# Mutating a nanobody against a BolA-like protein

The starting design is a nanobody modelled against a BolA-like protein from Caenorhabditis. All structures and binding effects described here come from computation, and none is an experimental measurement.

Target sequence: MSSPADRVKTLLEEAIKPEKLNVIDESGGCEGFKFRILIIAEAFAGKRTLQNHRIVQEALAPIMKETHALTICAYAPEKWNQMTTEDREVAGCLDLAEGI

Starting nanobody: QVQLVESGGGSVQAGGSLRLSCAASGSSFSDTMMAWFRQAPGKGREGVAVILVFAFYADAVKGRFTISQDNAKNTLYLQMNSLKPEDTAMYYCAAVTEDGTSFSLEAESAYAYWGQGTQVTVSS

The two are predicted to dock like this:
Amino acid sequence: MSSPADRVKTLLEEAIKPEKLNVIDESGGCEGFKFRILIIAEAFAGKRTLQNHRIVQEALAPIMKETHALTICAYAPEKWNQMTTEDREVAGCLDLAEGI
Amino acid sequence: QVQLVESGGGSVQAGGSLRLSCAASGSSFSDTMMAWFRQAPGKGREGVAVILVFAFYADAVKGRFTISQDNAKNTLYLQMNSLKPEDTAMYYCAAVTEDGTSFSLEAESAYAYWGQGTQVTVSS
Repeated sequence: MSSPADRVKTLLEEAIKPEKLNVIDESGGCEGFKFRILIIAEAFAGKRTLQNHRIVQEALAPIMKETHALTICAYAPEKWNQMTTEDREVAGCLDLAEGI
Repeated sequence: QVQLVESGGGSVQAGGSLRLSCAASGSSFSDTMMAWFRQAPGKGREGVAVILVFAFYADAVKGRFTISQDNAKNTLYLQMNSLKPEDTAMYYCAAVTEDGTSFSLEAESAYAYWGQGTQVTVSS
């Protein structure tokens, strides 16, 4: 049995083939799923932030009716590697980088 | 620079319907995530609905409100059906910054562009 977070990871790995991926399940019970996602992928190179978020949401289409909220940090590897610790914190993505 | 102007507010009896519009202008608006927030008297501003690829709704409005957008007209809509007195609030259109990284109904701080609001009053 895979957890909801494992389903999210599988969908994103298959659709986007990320270099780095972390999914944190913050669901609080009966309101549906709430996820925070850090995803680093070549697919995001040269794209604006909102285009990256569209790509992630489209990959997650199979679980979206069950999903209440998403927080998405989506960057190309080159962009992510150029971001300082402070840049990542201001973006709200620093804690998602723990362990990756 | 994005400017947002809401319209369509007004007074209606409970059970009625209203359709809010938010006209957006600016050179970079075609790839935005847009949302409706509302603020009742004496309360904080709360998320109502947000849309990008999929729409997300606050539980209190699910099944009654529909968010939609027309990218060709740069316009966001909120169709409000089965209105209740509890829906009385100032309704705000909001859009994310181009460099924003976080999107949800709960992330008010992610929205950098705000309209002036349109009042919706639902009488019993």

Residues are numbered sequentially along each chain, without an antibody numbering scheme.

The binder's CDR2 loop makes most of the initial contact. Its L52, V53 and F54 lie against a helical stretch of the target around H53, R54 and Q57, while its F56 rests on target M64, T67, H68 and L70. In CDR3, V96 touches target L50 and E106 forms a salt bridge with target K34. Binder D59 sits near a like charge, target E31.

Each step mutates the parent sequence, meaning the best design so far, and is compared with it.

## Step 1: F56Y

The binder with F56Y should bind about as avidly as the parent sequence, according to the prediction. The added hydroxyl lets this CDR2 ring hydrogen bond to target H68, but packing on target M64 and L70 disappears. Binder E106 also reaches H68, and binder T101 pairs its backbone with target I72. Polar gains may simply offset the lost hydrophobic contact. F56 stays.

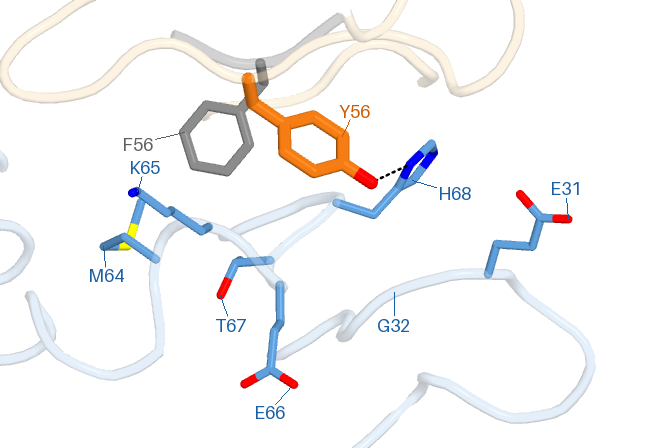
F56Y, with the old side chain in gray, the new one in orange and target residues, including M64, T67 and H68, in blue. Dashes in these pictures mark polar contacts in a single prediction; the text goes by what most predictions agree on, which may be fewer bonds.

## Step 2: A107N

For A107N, the predicted affinity is an improvement over the parent sequence. Alanine at this CDR3 position has no lasting contact, whereas the longer, polar asparagine hydrogen bonds to the backbone of target A91. Binder K62 also engages target H68, and binder T101 bonds to target Y75. The amide plausibly helps by anchoring CDR3 to a backbone group that a methyl cannot satisfy. A107N is carried forward.

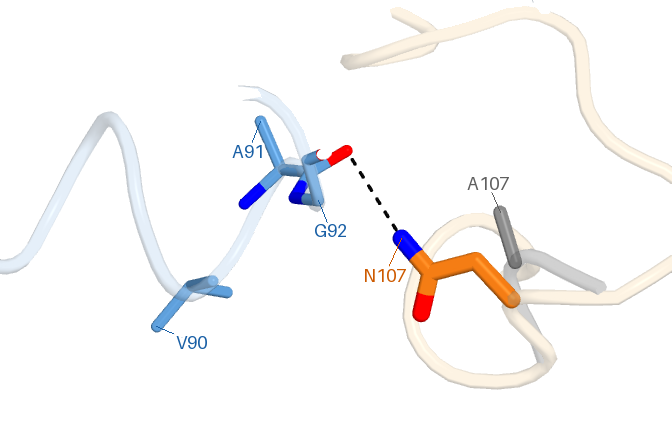
A107N near target V90, A91 and G92, with the old binder laid onto the new pose.

## Step 3: M33A

If we introduce M33A, we expect tighter binding. Methionine in CDR1 packs against target L50, which alanine only grazes. Elsewhere, binder E98 gains a salt bridge with target R48, S102 a backbone pairing with target A91, and F56 contact with target T67, although the K62 and T101 contacts from step 2 go. Removing bulk may let CDR3 settle more favorably. M33A joins the parent sequence.

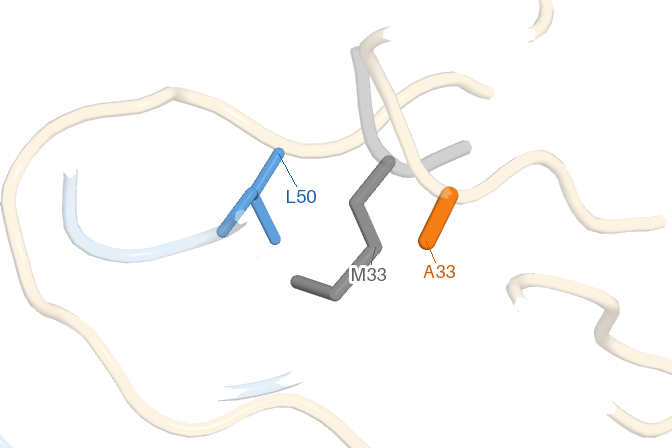
M33A beside target L50.

## Step 4: T101P

With T101P on the binder, computed binding goes up. Threonine only brushes target H53, V90 and A91, while proline packs against A91. Binder E98 now forms backbone hydrogen bonds with target T49 and L50, and binder L52 reaches L50 too. Proline restricts backbone rotation, so it may hold CDR3 in a shape that suits this helical surface. The mutation is kept.

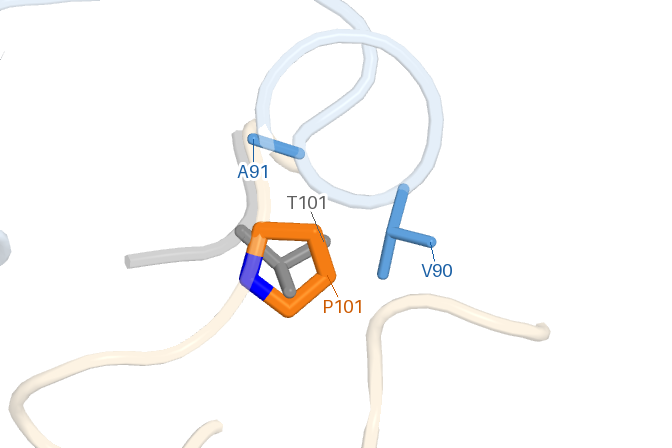
T101P next to target V90 and A91.

## Step 5: F54Y

What F54Y does in the model is leave binding about where it was. Either ring at this CDR2 position lies against target Q57, A61 and M64, and the backbone hydrogen bond to Q57 persists. The hydroxyl finds no partner, so it appears tolerated without adding anything. The parent sequence keeps F54.

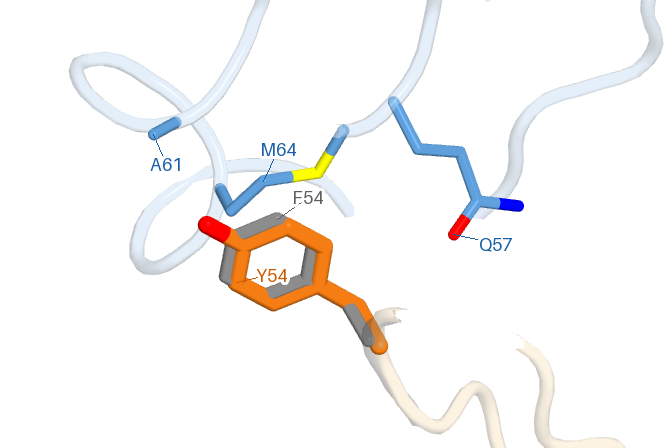
F54Y with target Q57, A61 and M64.

## Step 6: G100S

The binder with G100S is predicted to bind far less avidly than the parent sequence. Glycine and serine alike barely reach target T49 from this CDR3 position. However, binder E98 loses its backbone bonds to target T49 and L50, and binder L52 leaves L50. The cost seems indirect: in this sequence, a side chain here may bend the loop away from those bonds. G100S is discarded.

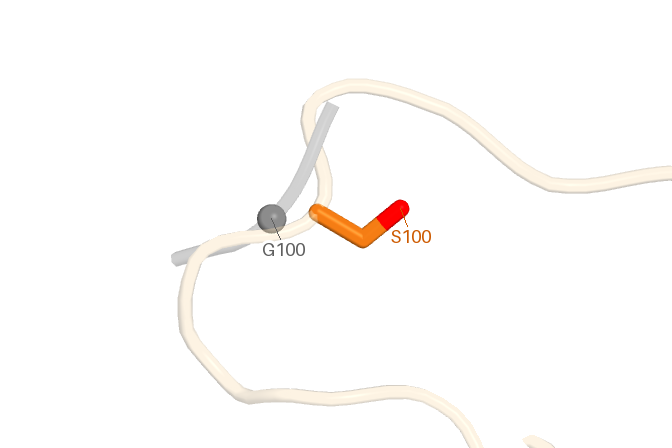
G100S, with no target residue close enough to be drawn.

## Step 7: T97G, G100A and A110G

For T97G, G100A and A110G together, predicted affinity declines sharply. In CDR3, position 97 gives up its faint touch on target L50, A100 gains a backbone bond to target T49, and position 110 remains out of contact. Binder P101 and S102 add bonds to target Y75 and A91, but binder E98 loses its packing on target R48 and backbone pairing with T49, and binder L52 leaves L50.

New glycines could loosen the loop, though the three effects cannot be separated here. None is kept.

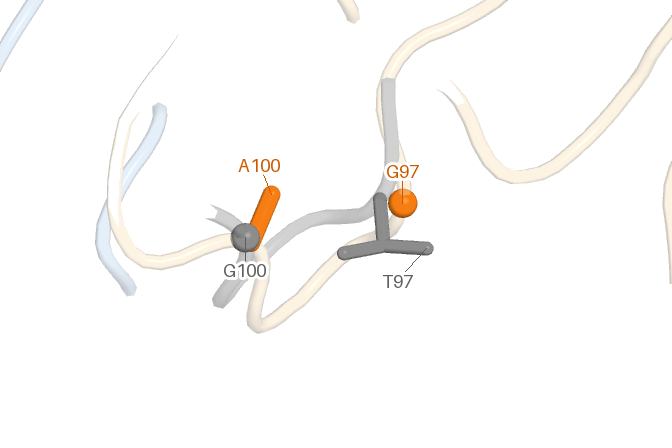
G100A and T97G, with no target residue near enough to appear.

## Step 8: T32N, G100M and P101Y

If we introduce T32N, G100M and P101Y, the model shows much looser binding. The mutated positions keep similar contacts: N32 in CDR1 skims target L50 and R54, M100 skims target T49, and Y101 packs on target A91. Binder K62 gains a bond to target H68, but E98 loses its backbone bonds to target T49 and L50, and D99 stops packing on target R48. The loop may again be distorted, with no single mutation identifiable as the cause. The parent sequence stands.

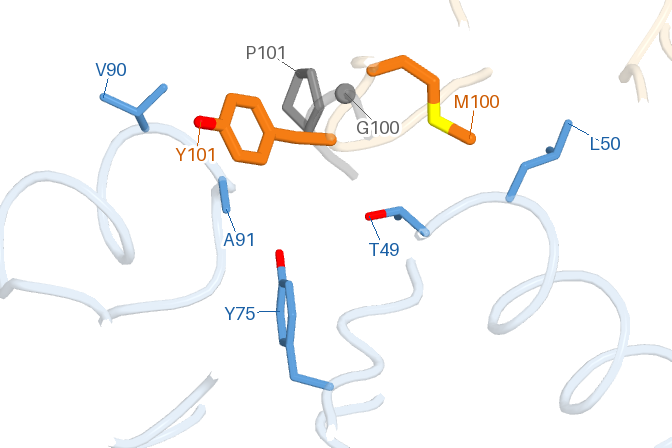
P101Y and G100M with target T49, L50, Y75, V90 and A91.

## Step 9: G100A

With G100A alone on the binder, computed binding falls steeply. Like glycine, alanine hardly touches target T49. Yet binder E98 loses its backbone bonds to target T49 and L50, and binder D99 its packing on target R48. Glycine can adopt backbone angles that are costly for other residues, so with these neighbors even a methyl group may shift the loop. The parent sequence retains G100.

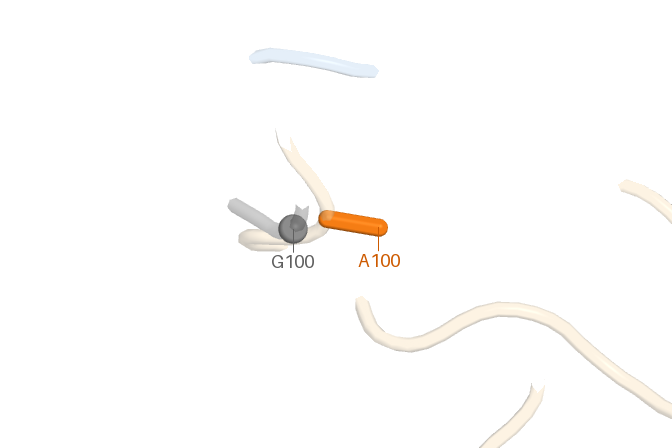
G100A, with no target residue within drawing range.

## Step 10: L52V, P101M and S102Y

What L52V, P101M and S102Y do, by prediction, is greatly reduce binding. Leucine 52 in CDR2 spans target L50, H53, R54 and Q57, while the shorter valine reaches only Q57. Binder M101 packs on target Y75 and A91. Binder Y102 lies against target T71 but gives up serine's hydrogen bonds to the backbone of target I72 and A91.

Binder V96 also leaves target L50, and the E98 backbone bonds to target T49 and L50 break. The new packing probably cannot repay these combined losses. The set is dropped.

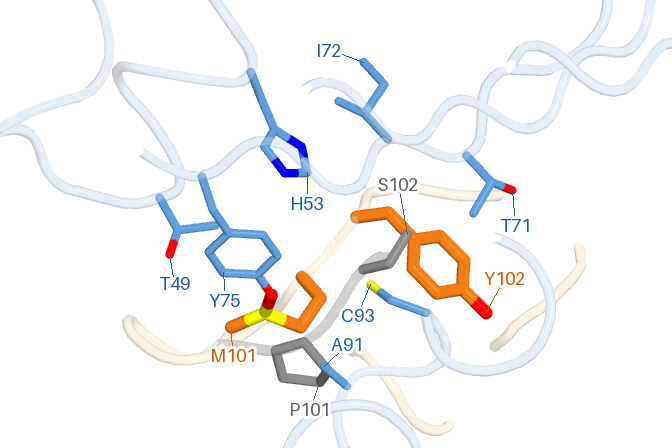
S102Y and P101M among target residues including T71, I72, Y75 and A91.

## Step 11: L52W, F54V and V96F

The binder with L52W, F54V and V96F is expected to bind much less avidly than the parent sequence. Binder W52 keeps target L50 and R54 but loses H53 and Q57. Binder V54 retains only target M64, giving up A61 and both its packing and its backbone bond at Q57. In CDR3, F96 adds target T49 to its L50 contact.

Binder K62 bonds to target H68, but V53 loses its hold on target E58 and its bond to Q57, and F56 leaves M64. Together, the size changes seem to unseat CDR2 from the helix. None goes forward.

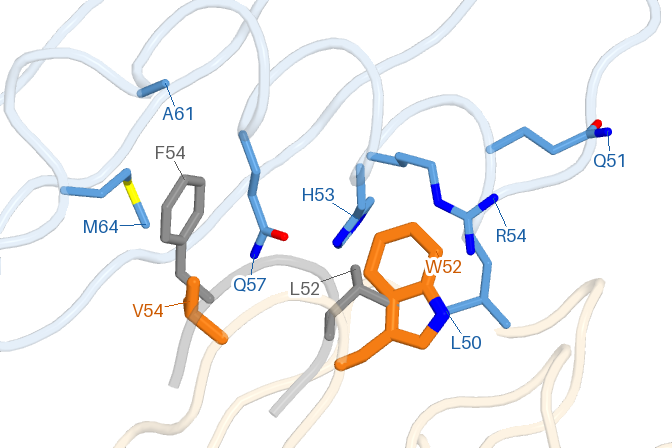
L52W and F54V against target residues including L50, R54, Q57 and M64.

## Step 12: A33W

For A33W, predicted affinity declines from the parent sequence. Where alanine grazes target L50, tryptophan packs on target T49, L50 and H53. Binder D31 gains a salt bridge with target R48, and S102 and F103 gain bonds to the target backbone. However, binder V96 and E98 lose contacts with L50, and D99 its packing on R48. As with methionine, bulk in this CDR1 position may compete with CDR3 for space. A33 stays.

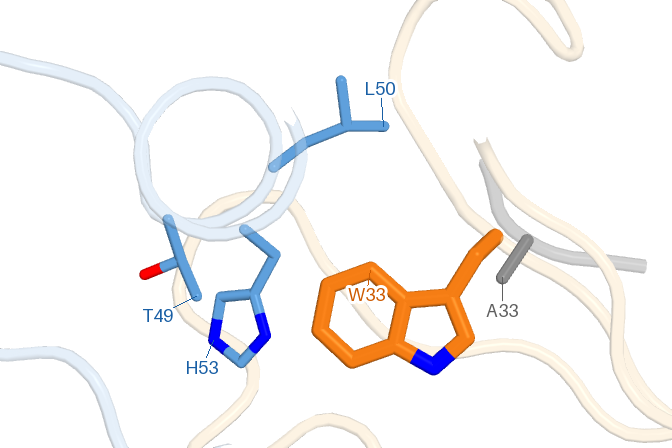
A33W with target T49, L50 and H53.

## Step 13: Y57F

If we introduce Y57F, modelled binding holds steady. This CDR2 residue only brushes target H68, with or without its hydroxyl, which suggests that the group contributes little to the interface. The parent sequence keeps Y57.

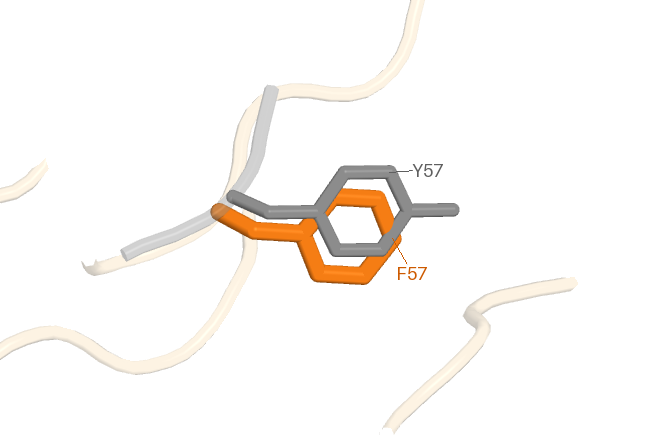
Y57F, with no target residue close enough to be shown.

## Step 14: D99L

With D99L on the binder, predicted binding drops heavily. Aspartate in CDR3 packs against target R48, forms a salt bridge with it and hydrogen bonds to target T49. Leucine is similar in shape but lacks the carboxylate, and it makes no lasting contact. Binder E98 gains a different bond to T49 but loses its backbone pairing with target T49 and L50, while binder L52 leaves L50. The acid likely pins the loop to this polar patch. D99 is retained.

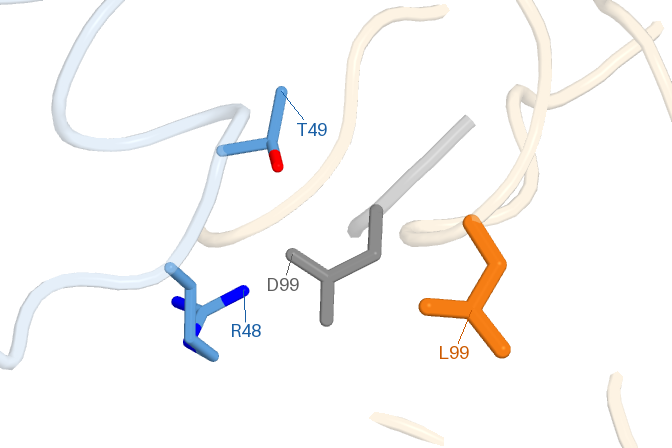
D99L beside target R48 and T49.

## Step 15: F54Y, V96M and G100A

What F54Y, V96M and G100A do together is boost predicted binding. Binder Y54 preserves the contacts with target Q57, A61 and M64, M96 touches target L50 more lightly than valine did, and A100 forms a backbone bond to target T49. The backbones of binder E98 and D99 gain bonds to T49 too, and binder K62 packs on target H68. D99 gives up its packing on target R48 and its bond to the T49 backbone, and binder S102 its bond to target I72.

On this same parent sequence, F54Y alone was neutral in the model and G100A alone was very costly, so a mutation's effect can depend on its company. M96 may let the loop accommodate alanine, but V96M is not tested separately. All three are carried forward.

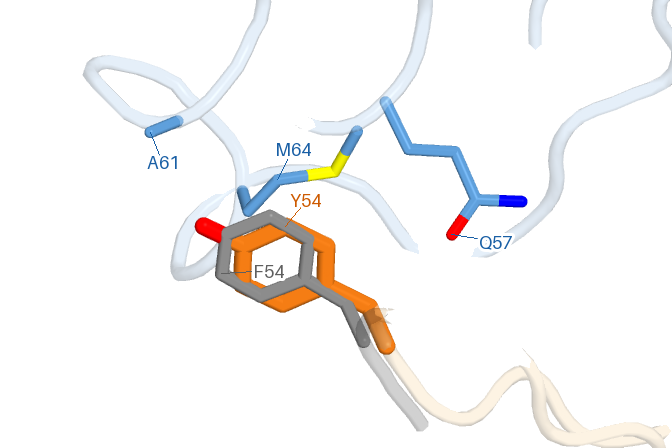
F54Y alongside target Q57, A61 and M64.

## Step 16: V53D

The binder with V53D should, by computation, bind about as avidly as the new parent sequence. Valine in CDR2 packs on target R54, Q57 and E58. Aspartate keeps the backbone bond to Q57 and adds a salt bridge with R54, but packs only on R54. Binder E98 gains packing on target L50 as binder L52 loses target H53. The charge pair seems roughly to balance the lost packing. V53 stays.

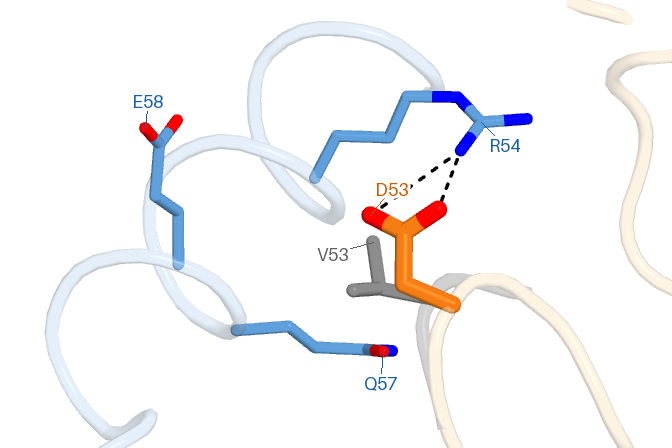
V53D with target R54, Q57 and E58.

## Step 17: S30L, F56W and E98D

For S30L, F56W and E98D, predicted affinity shows a large decline. Position 30 in CDR1 stays out of contact. Binder W56 keeps target M64, H68, A69 and L70 and adds T67. Binder D98 preserves the salt bridge with target R48 and the backbone pairing with T49 and L50, gaining packing on L50 but losing a further bond to T49. These modest changes do not explain so large a fall. The parent sequence is unchanged.

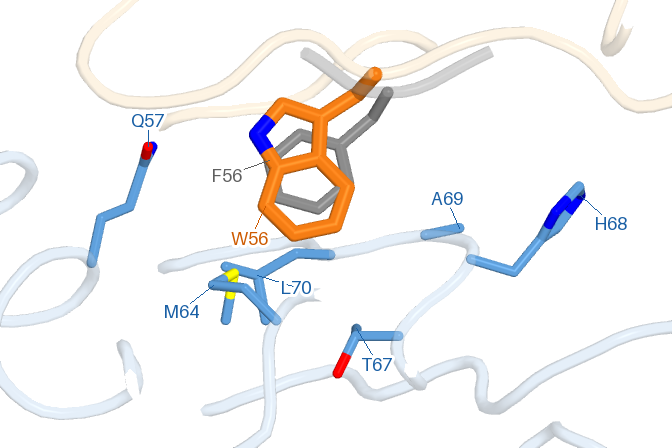
F56W with target Q57, M64, T67, H68, A69 and L70.

## The resulting design

The best design comes from step 15 and carries M33A, F54Y, V96M, G100A, T101P and A107N. It is predicted to bind far better than the start, and its modelled interface is a confident one.

Final nanobody: QVQLVESGGGSVQAGGSLRLSCAASGSSFSDTAMAWFRQAPGKGREGVAVILVYAFYADAVKGRFTISQDNAKNTLYLQMNSLKPEDTAMYYCAAMTEDAPSFSLENESAYAYWGQGTQVTVSS

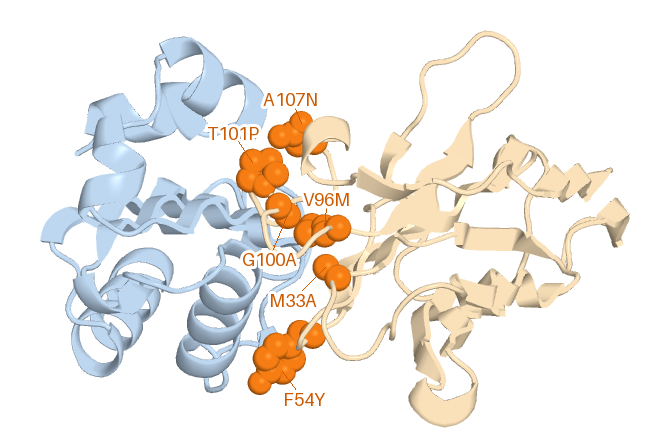
The final complex, with the target in pale blue, the binder in pale orange and the side chains that differ from the start as orange spheres.

## What this target wants from a binder

Along the target surface from L50 to L70, the predictions favor hydrophobic CDR2 packing: leucine at binder position 52, phenylalanine or tyrosine at 54, and backbone bonds from 53 and 54 to target Q57. Position 53 accepts valine or aspartate, and 56 phenylalanine or tyrosine. Binder D59 and K62 meet target H68.

At target R48, T49 and L50, they favor the acidic binder residues E98 and D99, in a loop shaped for backbone hydrogen bonding. Further along CDR3, P101, S102 and N107 supply compact packing and polar bonds around target A91. Binder F103 packs on target H53 and I72, and binder E106 pairs with target K34.

The predictions argue against bulk at binder position 33, a hydrophobic replacement for D99, and combinations that pull CDR2 off target Q57. Position 100 favors glycine unless other residues change with it, as when alanine arrives with M96 and Y54. Above all, they disfavor extra contact that comes at the expense of the CDR3 backbone bonds to target T49 and L50.